# Nanobody variants against a GIY-YIG nuclease family protein

The target is a GIY-YIG nuclease family protein from the Terrabacteria group.

Target sequence: MDQDLHGLEATNKVDWVALAHGGGYLKVGIAQTLEWDGSDRTLGLLQAKWSTCLAFAAGGELRKLYPDHAALPWKIVLSCQSEPDERTKEFVRRAAETTRQEGGDFIIERQWEAG

Starting nanobody, numbered sequentially along the chain: QVQLQESGGGLVQAGGSLRLSCAASGSSFIIDYMGWYRQAPGKQRELVAHSYRDGSTKYADSVKGRFTISRDNAKNTVYLQMNSLKPEDTAVYYCNAVLRARFVDGLIYWGQGTQVTVSS

Folding the sequences together gives this model.
């Protein structure tokens, strides 16, 4: 799964898309490929990446790629390998408000927690 | 869009064998890798084995030496030969495939799962 994913530095691409395990929504994924250092650089990359994912999900490209699931809700998922810093969590909270205005959601998944 | 269909699951006694199959169908596509995950009740879904386009493979430590993944590229089908089965192998086994698309590095598809039950 993690092979060939470009992550935060590839701000013009979506890292992954999947149907959620329970089948209730589509995930549009952002892979953590940098440490959460709270820097303006890392947050700027996350903001650009989130904007790309939002345009992809809200703009119709997601539905073209998953036509059998076009009626499902979608969520942008920040897939974390380590706990994000407080600046990153605050960014996600604010960006989630915008994402909900576009009909989706933006959530953090912690890969080390039981599912 | 790709559809994945698993088959070959069932009930088997400990020490027995099963062979799972997963066939990919749908629109024209290039699959970067196919593989198997499993999920027991109350546990996270875990990797069992991957077969990559270049022919390389990856296995979970818990199945090395007992399970073998193979792939028939002409049929877009991946197989999991499971030998020396143990009760702890009991789970729903999910086929997985990953493709690339414009603007997306990993389009991830899952099968519906096939139950494997190993009785003691």
């Amino acid at each position: 799964m993690d092979q060939d994913l470009h992550g935060l530095e590839a701000t013009n691409k979506v890292d992954w898309v999947a149907l959620a395990h329970g089948g209730g929504y589509l995930k549009v994924g952002i892979a953590q490929t940098l440490e959460w250092d709270g820097s303006d650089r890392t947050l700027g990359l996350l903001q650009a990446k989130w904007s790309t994912c939002l345009a992809f999900a809200a703009g119709g490209e997601l539905r073209k790629l998953y036509p059998d699931h076009a009626a499902l809700p979608w969520k942008i998922v920040l897939s974390c390998q380590s706990e994000p810093d407080e600046r990153t969590k605050e960014f996600v909270r604010r960006a989630a408000e915008t994402t909900r205005q576009e009909g989706g959601d933006f959530i953090i998944e912690r890969q080390w927690e039981a599912g | 869009q790709v559809q994945l269909q698993e088959s070959g699951g069932g009930l088997v006694q400990a020490g027995g064998s099963l062979r799972l199959s997963c066939a990919a169908s749908g629109s024209s596509f290039i699959i970067d890798y196919m593989g198997w995950y499993r999920q027991a009740p109350g546990k996270q879904r875990e990797l069992v084995a991957h077969s990559y386009r270049d022919g390389s493979t990856k296995y979970a430590d818990s199945v090395k030496g007992r399970f073998t993944i193979s792939r028939d590229n002409a049929k877009n089908t991946v197989y999991l030969q499971m030998n020396s089965l143990k009760p702890e192998d009991t789970a729903v086994y999910y086929c997985n495939a990953v493709l690339r698309a414009r603007f997306v590095d990993g389009l991830i598809y899952w099968g519906q799962g096939t139950q494997v039950t190993v009785s003691s």

All structures and binding effects described here are computed, and however plausible, none has been measured.

Variant 1. The starting nanobody, the first parent, takes two changes: Tyr33 to Phe in CDR1 and Leu107 to Met in CDR3. Tyr33 only grazes target Asp2, while Leu107 packs against target Val17, Leu65 and Tyr66. The result is a large predicted loss. No reliable pose emerges. Flexible methionine may fit that hydrophobic patch poorly, but either change could be responsible.

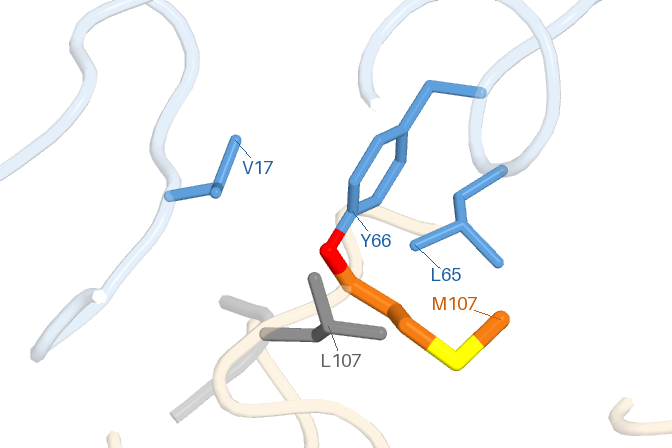
Leu107 to Met beside target Val17, Leu65 and Tyr66, with the old side chain gray, the new one orange and target residues blue. Throughout, dashed lines are the polar contacts of just the one model drawn; some don't hold up in repeat predictions, and the text doesn't count them.

Variant 2. Phe103 to Glu and Leu107 to Trp both lie in CDR3. Phe103 forms a backbone hydrogen bond with target Val14, and Leu107 occupies the hydrophobic patch. This is a much poorer predicted binder, with no dependable pose. Tryptophan may crowd the patch, and glutamate may be repelled by nearby target Glu61.

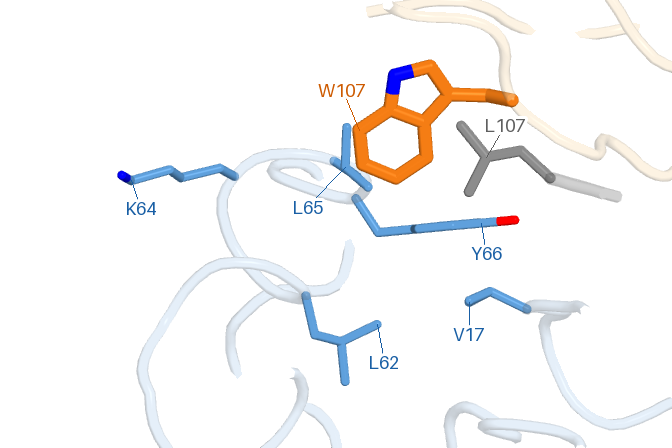
Leu107 to Trp, overlaid on the parent's pose, with target Val17, Leu62, Leu65 and Tyr66.

Variant 3. Tyr52 to Ile alters a CDR2 residue with no stable target contact, and Gly106 to Gln alters a CDR3 residue that pairs through its backbone with target Asp15 and Val17. The pair gives a predicted gain and is carried forward. Gln106 keeps the pairing and adds packing on target Trp16, although binder Asp105 loses target His6. The added packing may help, but Ile52, still without steady contacts, cannot be excluded.

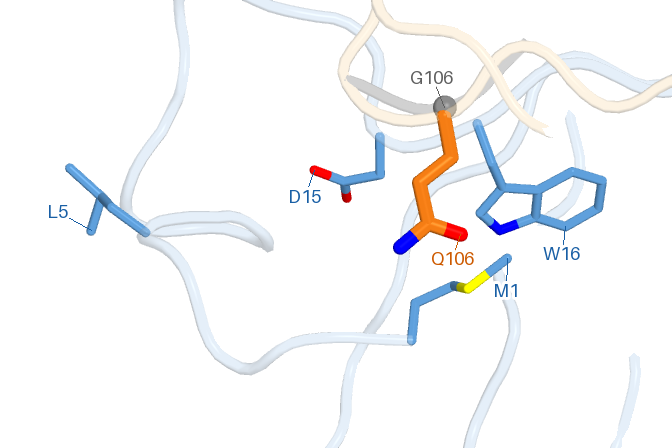
Gly106 to Gln near target Leu5, Asp15 and Trp16.

Variant 4. Phe29 to Ser in CDR1 accompanies Asp105 to Asn. Phe29 has no lasting contact; Asp105 forms a salt bridge with target Lys13, bonds to the Val14 backbone and packs on Asp15. A better predicted binder results and becomes the parent. Asn105 trades the salt bridge for a hydrogen bond to the target Leu5 backbone, while binder Tyr109 loses its bond to target Leu65. Removing a negative charge beside target Asp15 plausibly helps, though the effect of Ser29, which holds no contact, is not separated.

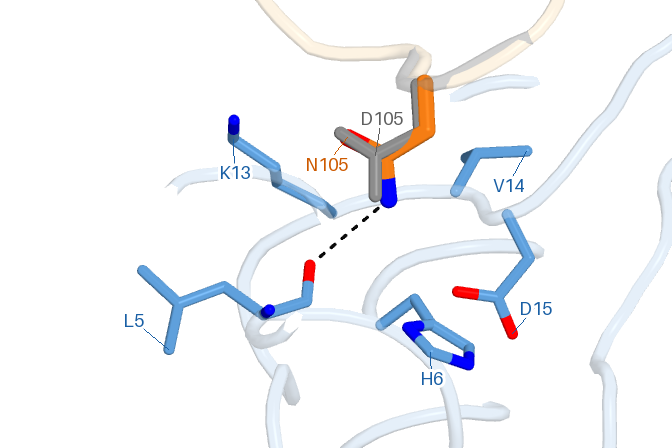
Asp105 to Asn among target Leu5, His6, Lys13, Val14 and Asp15.

Variant 5. Leu107 to Phe is the only change, at a residue now packing on target Val17 and Leu65. The predicted loss is large. Phe107 also reaches target Tyr66, but the backbone of binder Ile108 loses its hydrogen bond to that residue. The ring probably needs more room than the patch offers.

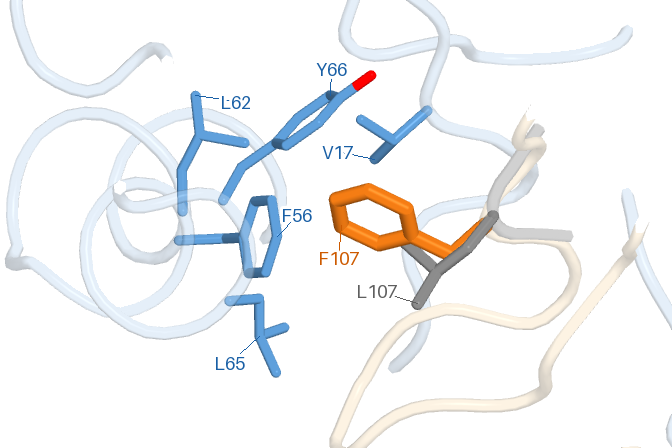
Leu107 to Phe with target Val17, Phe56, Leu62, Leu65 and Tyr66.

Variant 6. Leu107 to Val shortens the same side chain against target Val17 and Leu65. It brings a predicted gain and is retained. Val107 touches these residues and target Tyr66, and binder Tyr109 regains its bond to the target Leu65 backbone, though binder Gln1 loses one to target His69. Compact, β-branched valine favors an extended backbone and may let CDR3 sit closer to the target strand.

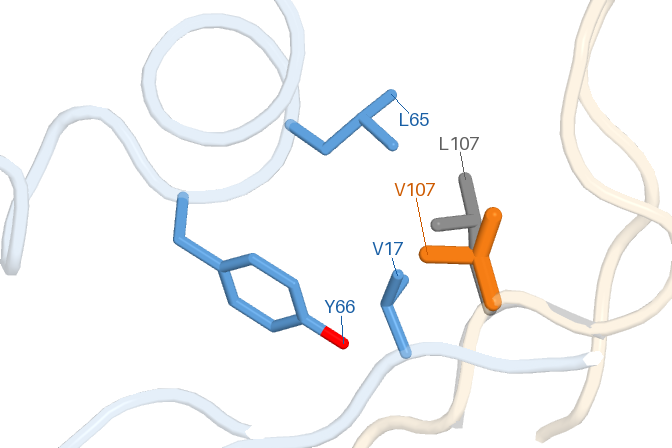
Leu107 to Val against target Val17, Leu65 and Tyr66.

Variant 7. Gln106 to Arg is combined with Val107 to Tyr. Gln106 pairs with the target strand and rests on its Trp16, while Val107 contacts target Val17, Leu65 and Tyr66. The variant is a far poorer predicted binder and cannot be placed with confidence. Crowding by another aromatic at 107 would be consistent with variant 5, although arginine may contribute.

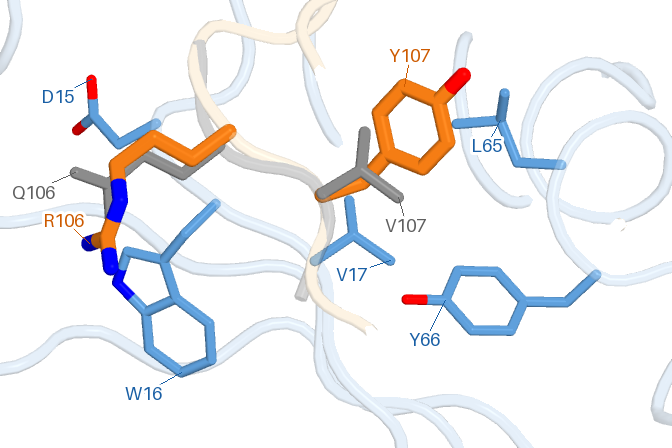
Gln106 to Arg and Val107 to Tyr with target Asp15, Trp16, Val17, Leu65 and Tyr66.

Variant 8. The changes are Tyr33 to Ile, at a site now without steady contact, and Ile108 to Tyr. Ile108 packs on target Trp16 and Ala18, and its backbone bonds to target Val17 and Tyr66. With a predicted gain, this becomes the parent. Tyr108 keeps those contacts and extends to target Trp112 and Ala114. Binder Trp110 gains a bond to the target Ala114 backbone and binder Phe103 reaches target Glu61, while Val107 leaves target Tyr66. The ring likely covers surface beyond isoleucine's reach, though an indirect effect of Ile33 is possible.

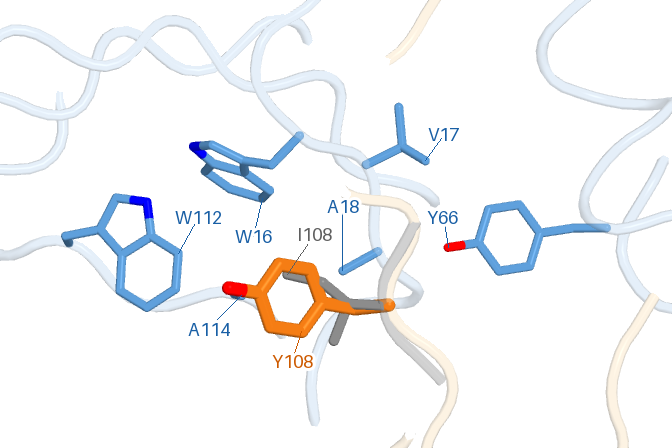
Ile108 to Tyr with target Trp16, Ala18, Tyr66, Trp112 and Ala114.

Variant 9. Val98 to Ile enlarges a CDR3 residue with no consistent target contact, and Gln106 to Ala trims the side chain lying on target Trp16. The outcome is a predicted loss. Ala106 preserves the backbone pairing and still touches Trp16, but binder Tyr108 and Trp110 lose their contacts with the target's Trp112–Ala114 segment. Either change might subtly reposition the loop.

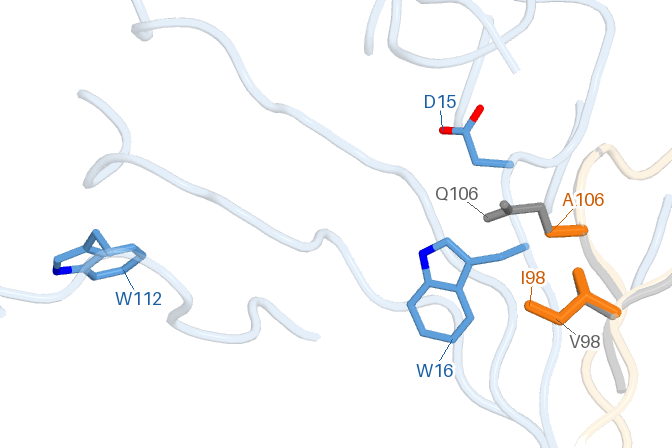
Gln106 to Ala and Val98 to Ile, with target Asp15, Trp16 and Trp112.

Variant 10. Phe103 to Glu comes with Asn105 to Asp. Phe103 packs on target Phe56 and Glu61, and Asn105 bonds to target Leu5 and Val14 while touching Asp15. A large predicted loss follows, and no pose is trustworthy. The new carboxylates would lie near target Glu61 and Asp15, so repulsion is a reasonable explanation.

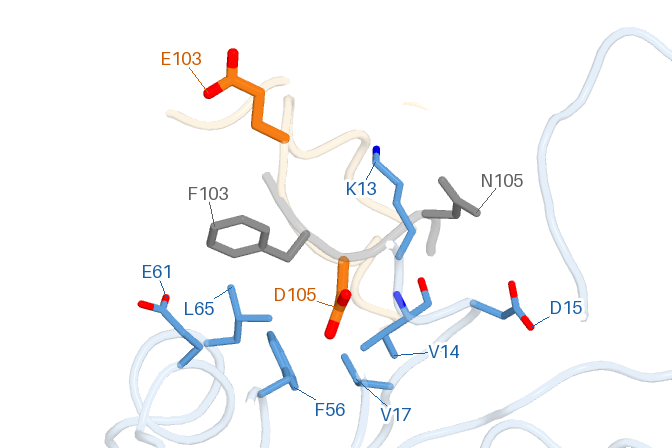
Phe103 to Glu and Asn105 to Asp, overlaid on the parent's pose, with target Lys13, Asp15, Phe56 and Glu61.

Variant 11. Phe103 to Gly removes the ring from target Phe56 and Glu61, and Val107 to Leu restores the starting residue against target Val17 and Leu65. This is a much poorer predicted binder. The pose shifts, and although Leu107 adds target Tyr66, Gly103 keeps only its backbone bond. Binder Val104 loses target Val14, and Tyr108 loses target Trp112 and Ala114. Lost ring packing and a looser backbone probably compound the reversal of variant 6.

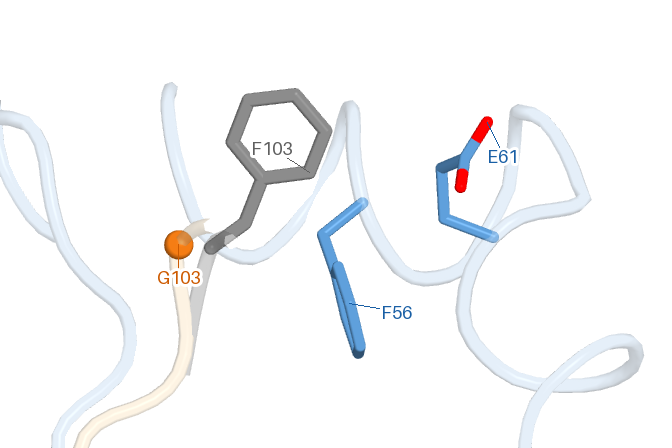
Phe103 to Gly beside target Phe56 and Glu61.

Variant 12. Phe103 to Tyr adds a hydroxyl to the ring on target Phe56 and Glu61. Predicted binding is essentially unchanged, and the parent stays. Tyr103 makes the same contacts, and framework Gln44 gains a hydrogen bond to target Gln111. The shared ring appears to do the work.

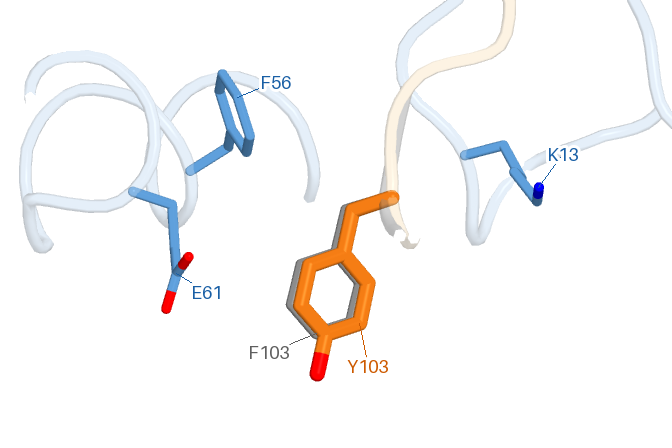
Phe103 to Tyr with target Lys13, Phe56 and Glu61.

Variant 13. Asn105 to Ile replaces the amide that lies against target Asp15 and bonds to the Leu5 backbone. On its own it causes a large predicted loss. No convincing pose remains, suggesting that a bulky nonpolar side chain suits these polar surroundings poorly.

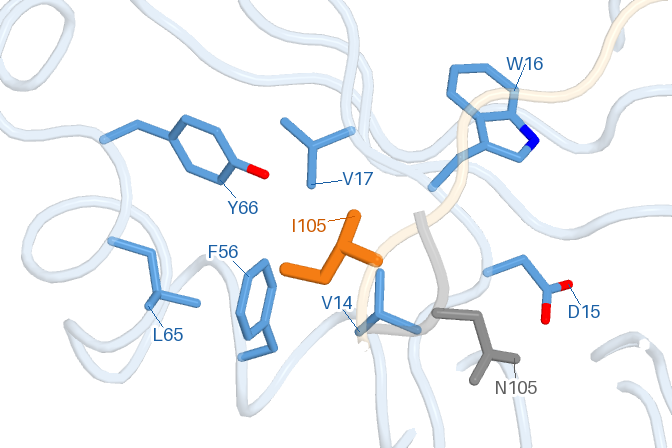
Asn105 to Ile with target Val14, Asp15, Trp16 and Val17.

Variant 14. Asn105 to Thr puts a hydroxyl in place of that amide. There is no clear predicted gain or loss, so Asn105 is kept. Thr105 retains the contacts with target Val14 and Asp15 but not Leu5; binder Gln44 and Trp110 add contacts with target Gln111 and Ala114, respectively. The Leu5 bond thus seems dispensable. Because threonine is β-branched like isoleucine, size or polarity more likely separates them than branching does.

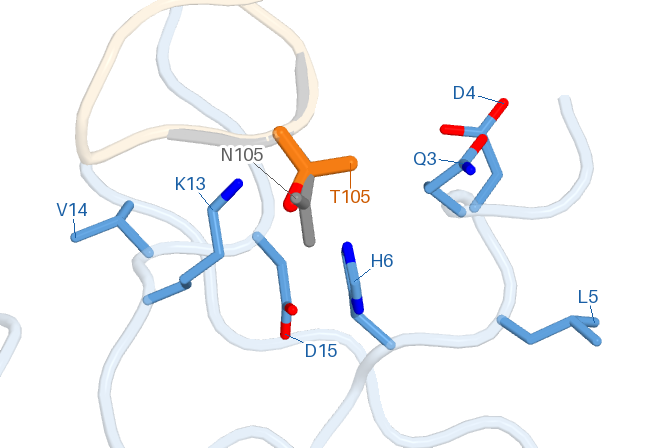
Asn105 to Thr among target Leu5, His6, Lys13, Val14 and Asp15.

Variant 15. Arg100 to Met removes a CDR3 charge close to the like-charged target Lys13, and Phe103 to Trp enlarges the ring on target Phe56 and Glu61. The pair makes a far poorer predicted binder, without a credible pose. Tryptophan may be too large, or Arg100 may matter in a way its contacts do not show.

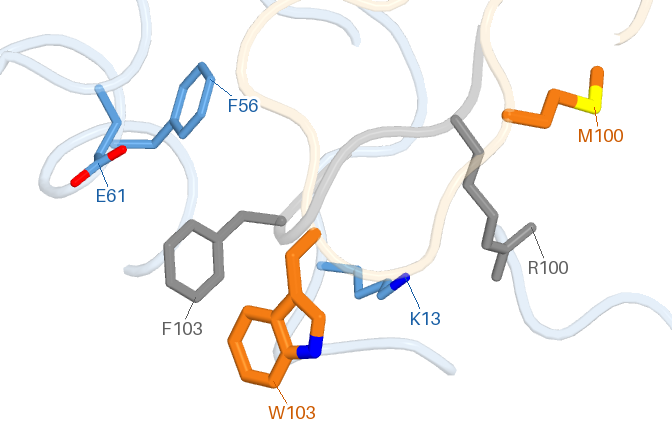
Arg100 to Met and Phe103 to Trp, overlaid on the parent's pose, with target Lys13, Phe56 and Glu61.

Variant 16. Arg100 to Tyr, again near target Lys13, accompanies Asn105 to Ser at the site touching target Leu5, Val14 and Asp15. The predicted loss is large and the pose unresolved. Since threonine is tolerated at 105, suspicion falls on losing arginine, which may complement this acidic target overall. Neither change is isolated, however.

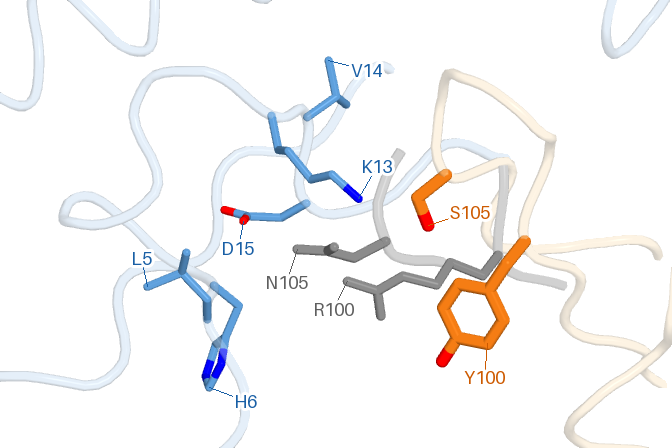
Arg100 to Tyr and Asn105 to Ser, overlaid on the parent's pose, with target Leu5, Lys13, Val14 and Asp15.

Variant 17. Tyr109 to Lys replaces a CDR3 residue that packs on target Tyr66 and bonds to the Leu65 backbone. A much poorer predicted binder results. Lys109 keeps these contacts, but binder Tyr108 and Trp110 disengage from the target's Trp112–Ala114 segment. A flexible, charged chain may brace the loop less well than a ring.

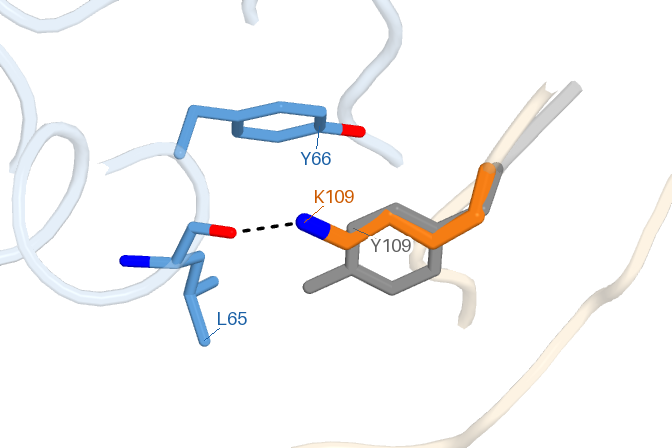
Tyr109 to Lys beside target Leu65 and Tyr66.

Variant 18. Val104 to Ser is paired with Tyr108 to Phe. Val104 nestles among target Val14, Trp16, Val17 and Phe56, while Tyr108 spans target Trp16, Ala18, Trp112 and Ala114. These changes give a large predicted loss. The nanobody adopts another pose, with Ser104 brushing target Arg94 and Phe108 on target Ser51, Leu54 and Ala55. Losing the hydrophobic anchor at 104 is the likelier cause, although the missing hydroxyl could matter.

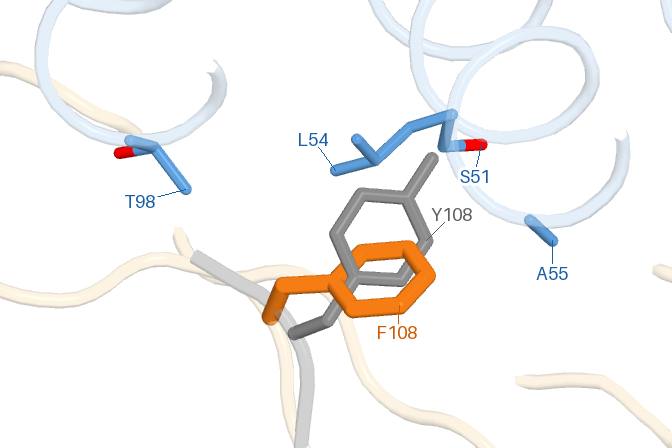
Tyr108 to Phe, with the parent overlaid on the new pose, near target Ser51, Leu54, Ala55 and Thr98.

Variant 19. Asn105 to Leu and Gln106 to Val replace neighboring amides that rest on target Asp15 and Trp16 and pair with that strand through their backbones. The variant is a far poorer predicted binder, with no reliable placement. Leucine may share isoleucine's mismatch at 105, while the role of Val106 is unresolved.

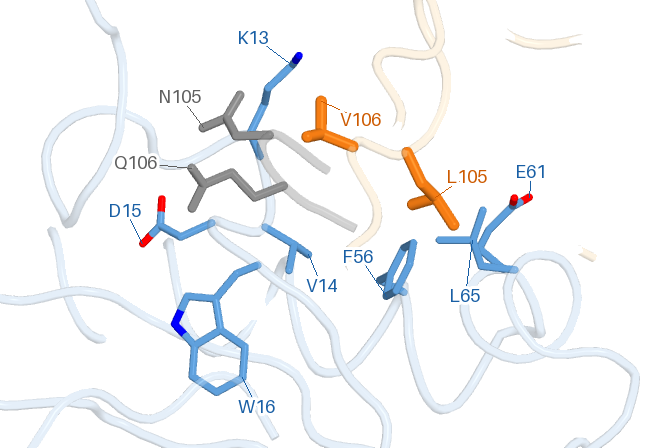
Asn105 to Leu and Gln106 to Val, overlaid on the parent's pose, with target Val14, Asp15 and Trp16.

The best design overall is variant 8, a much better predicted binder than the start, with a confidently modelled interface. It carries Phe29 to Ser, Tyr33 to Ile, Tyr52 to Ile, Asp105 to Asn, Gly106 to Gln, Leu107 to Val and Ile108 to Tyr.

Final sequence: QVQLQESGGGLVQAGGSLRLSCAASGSSSIIDIMGWYRQAPGKQRELVAHSIRDGSTKYADSVKGRFTISRDNAKNTVYLQMNSLKPEDTAVYYCNAVLRARFVNQVYYWGQGTQVTVSS

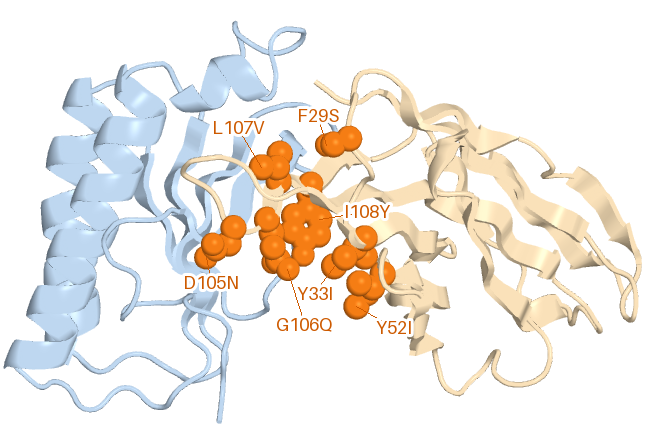
The final complex, with the target pale blue, the binder pale orange and side chains that differ from the start as orange spheres.

The predictions favor a CDR3 that pairs its backbone with the target's Val14–Val17 strand, with binder positions 103 to 109 carrying the interface. They favor Phe or Tyr at 103 against target Phe56, hydrophobic Val at 104, and neutral, polar Asn or Thr at 105 beside target Asp15. They also favor Gln at 106 over target Trp16, compact Val at 107 against target Val17 and Leu65, Tyr at 108 reaching target Trp112, and Tyr at 109 on target Tyr66.

The clearest changes to avoid, each tested alone, are Ile at 105, Phe at 107 and Lys at 109. Paired changes argue more tentatively against other large residues at 107, acidic residues at 103 or 105, Gly or Trp at 103, Ser at 104 and replacing Arg100.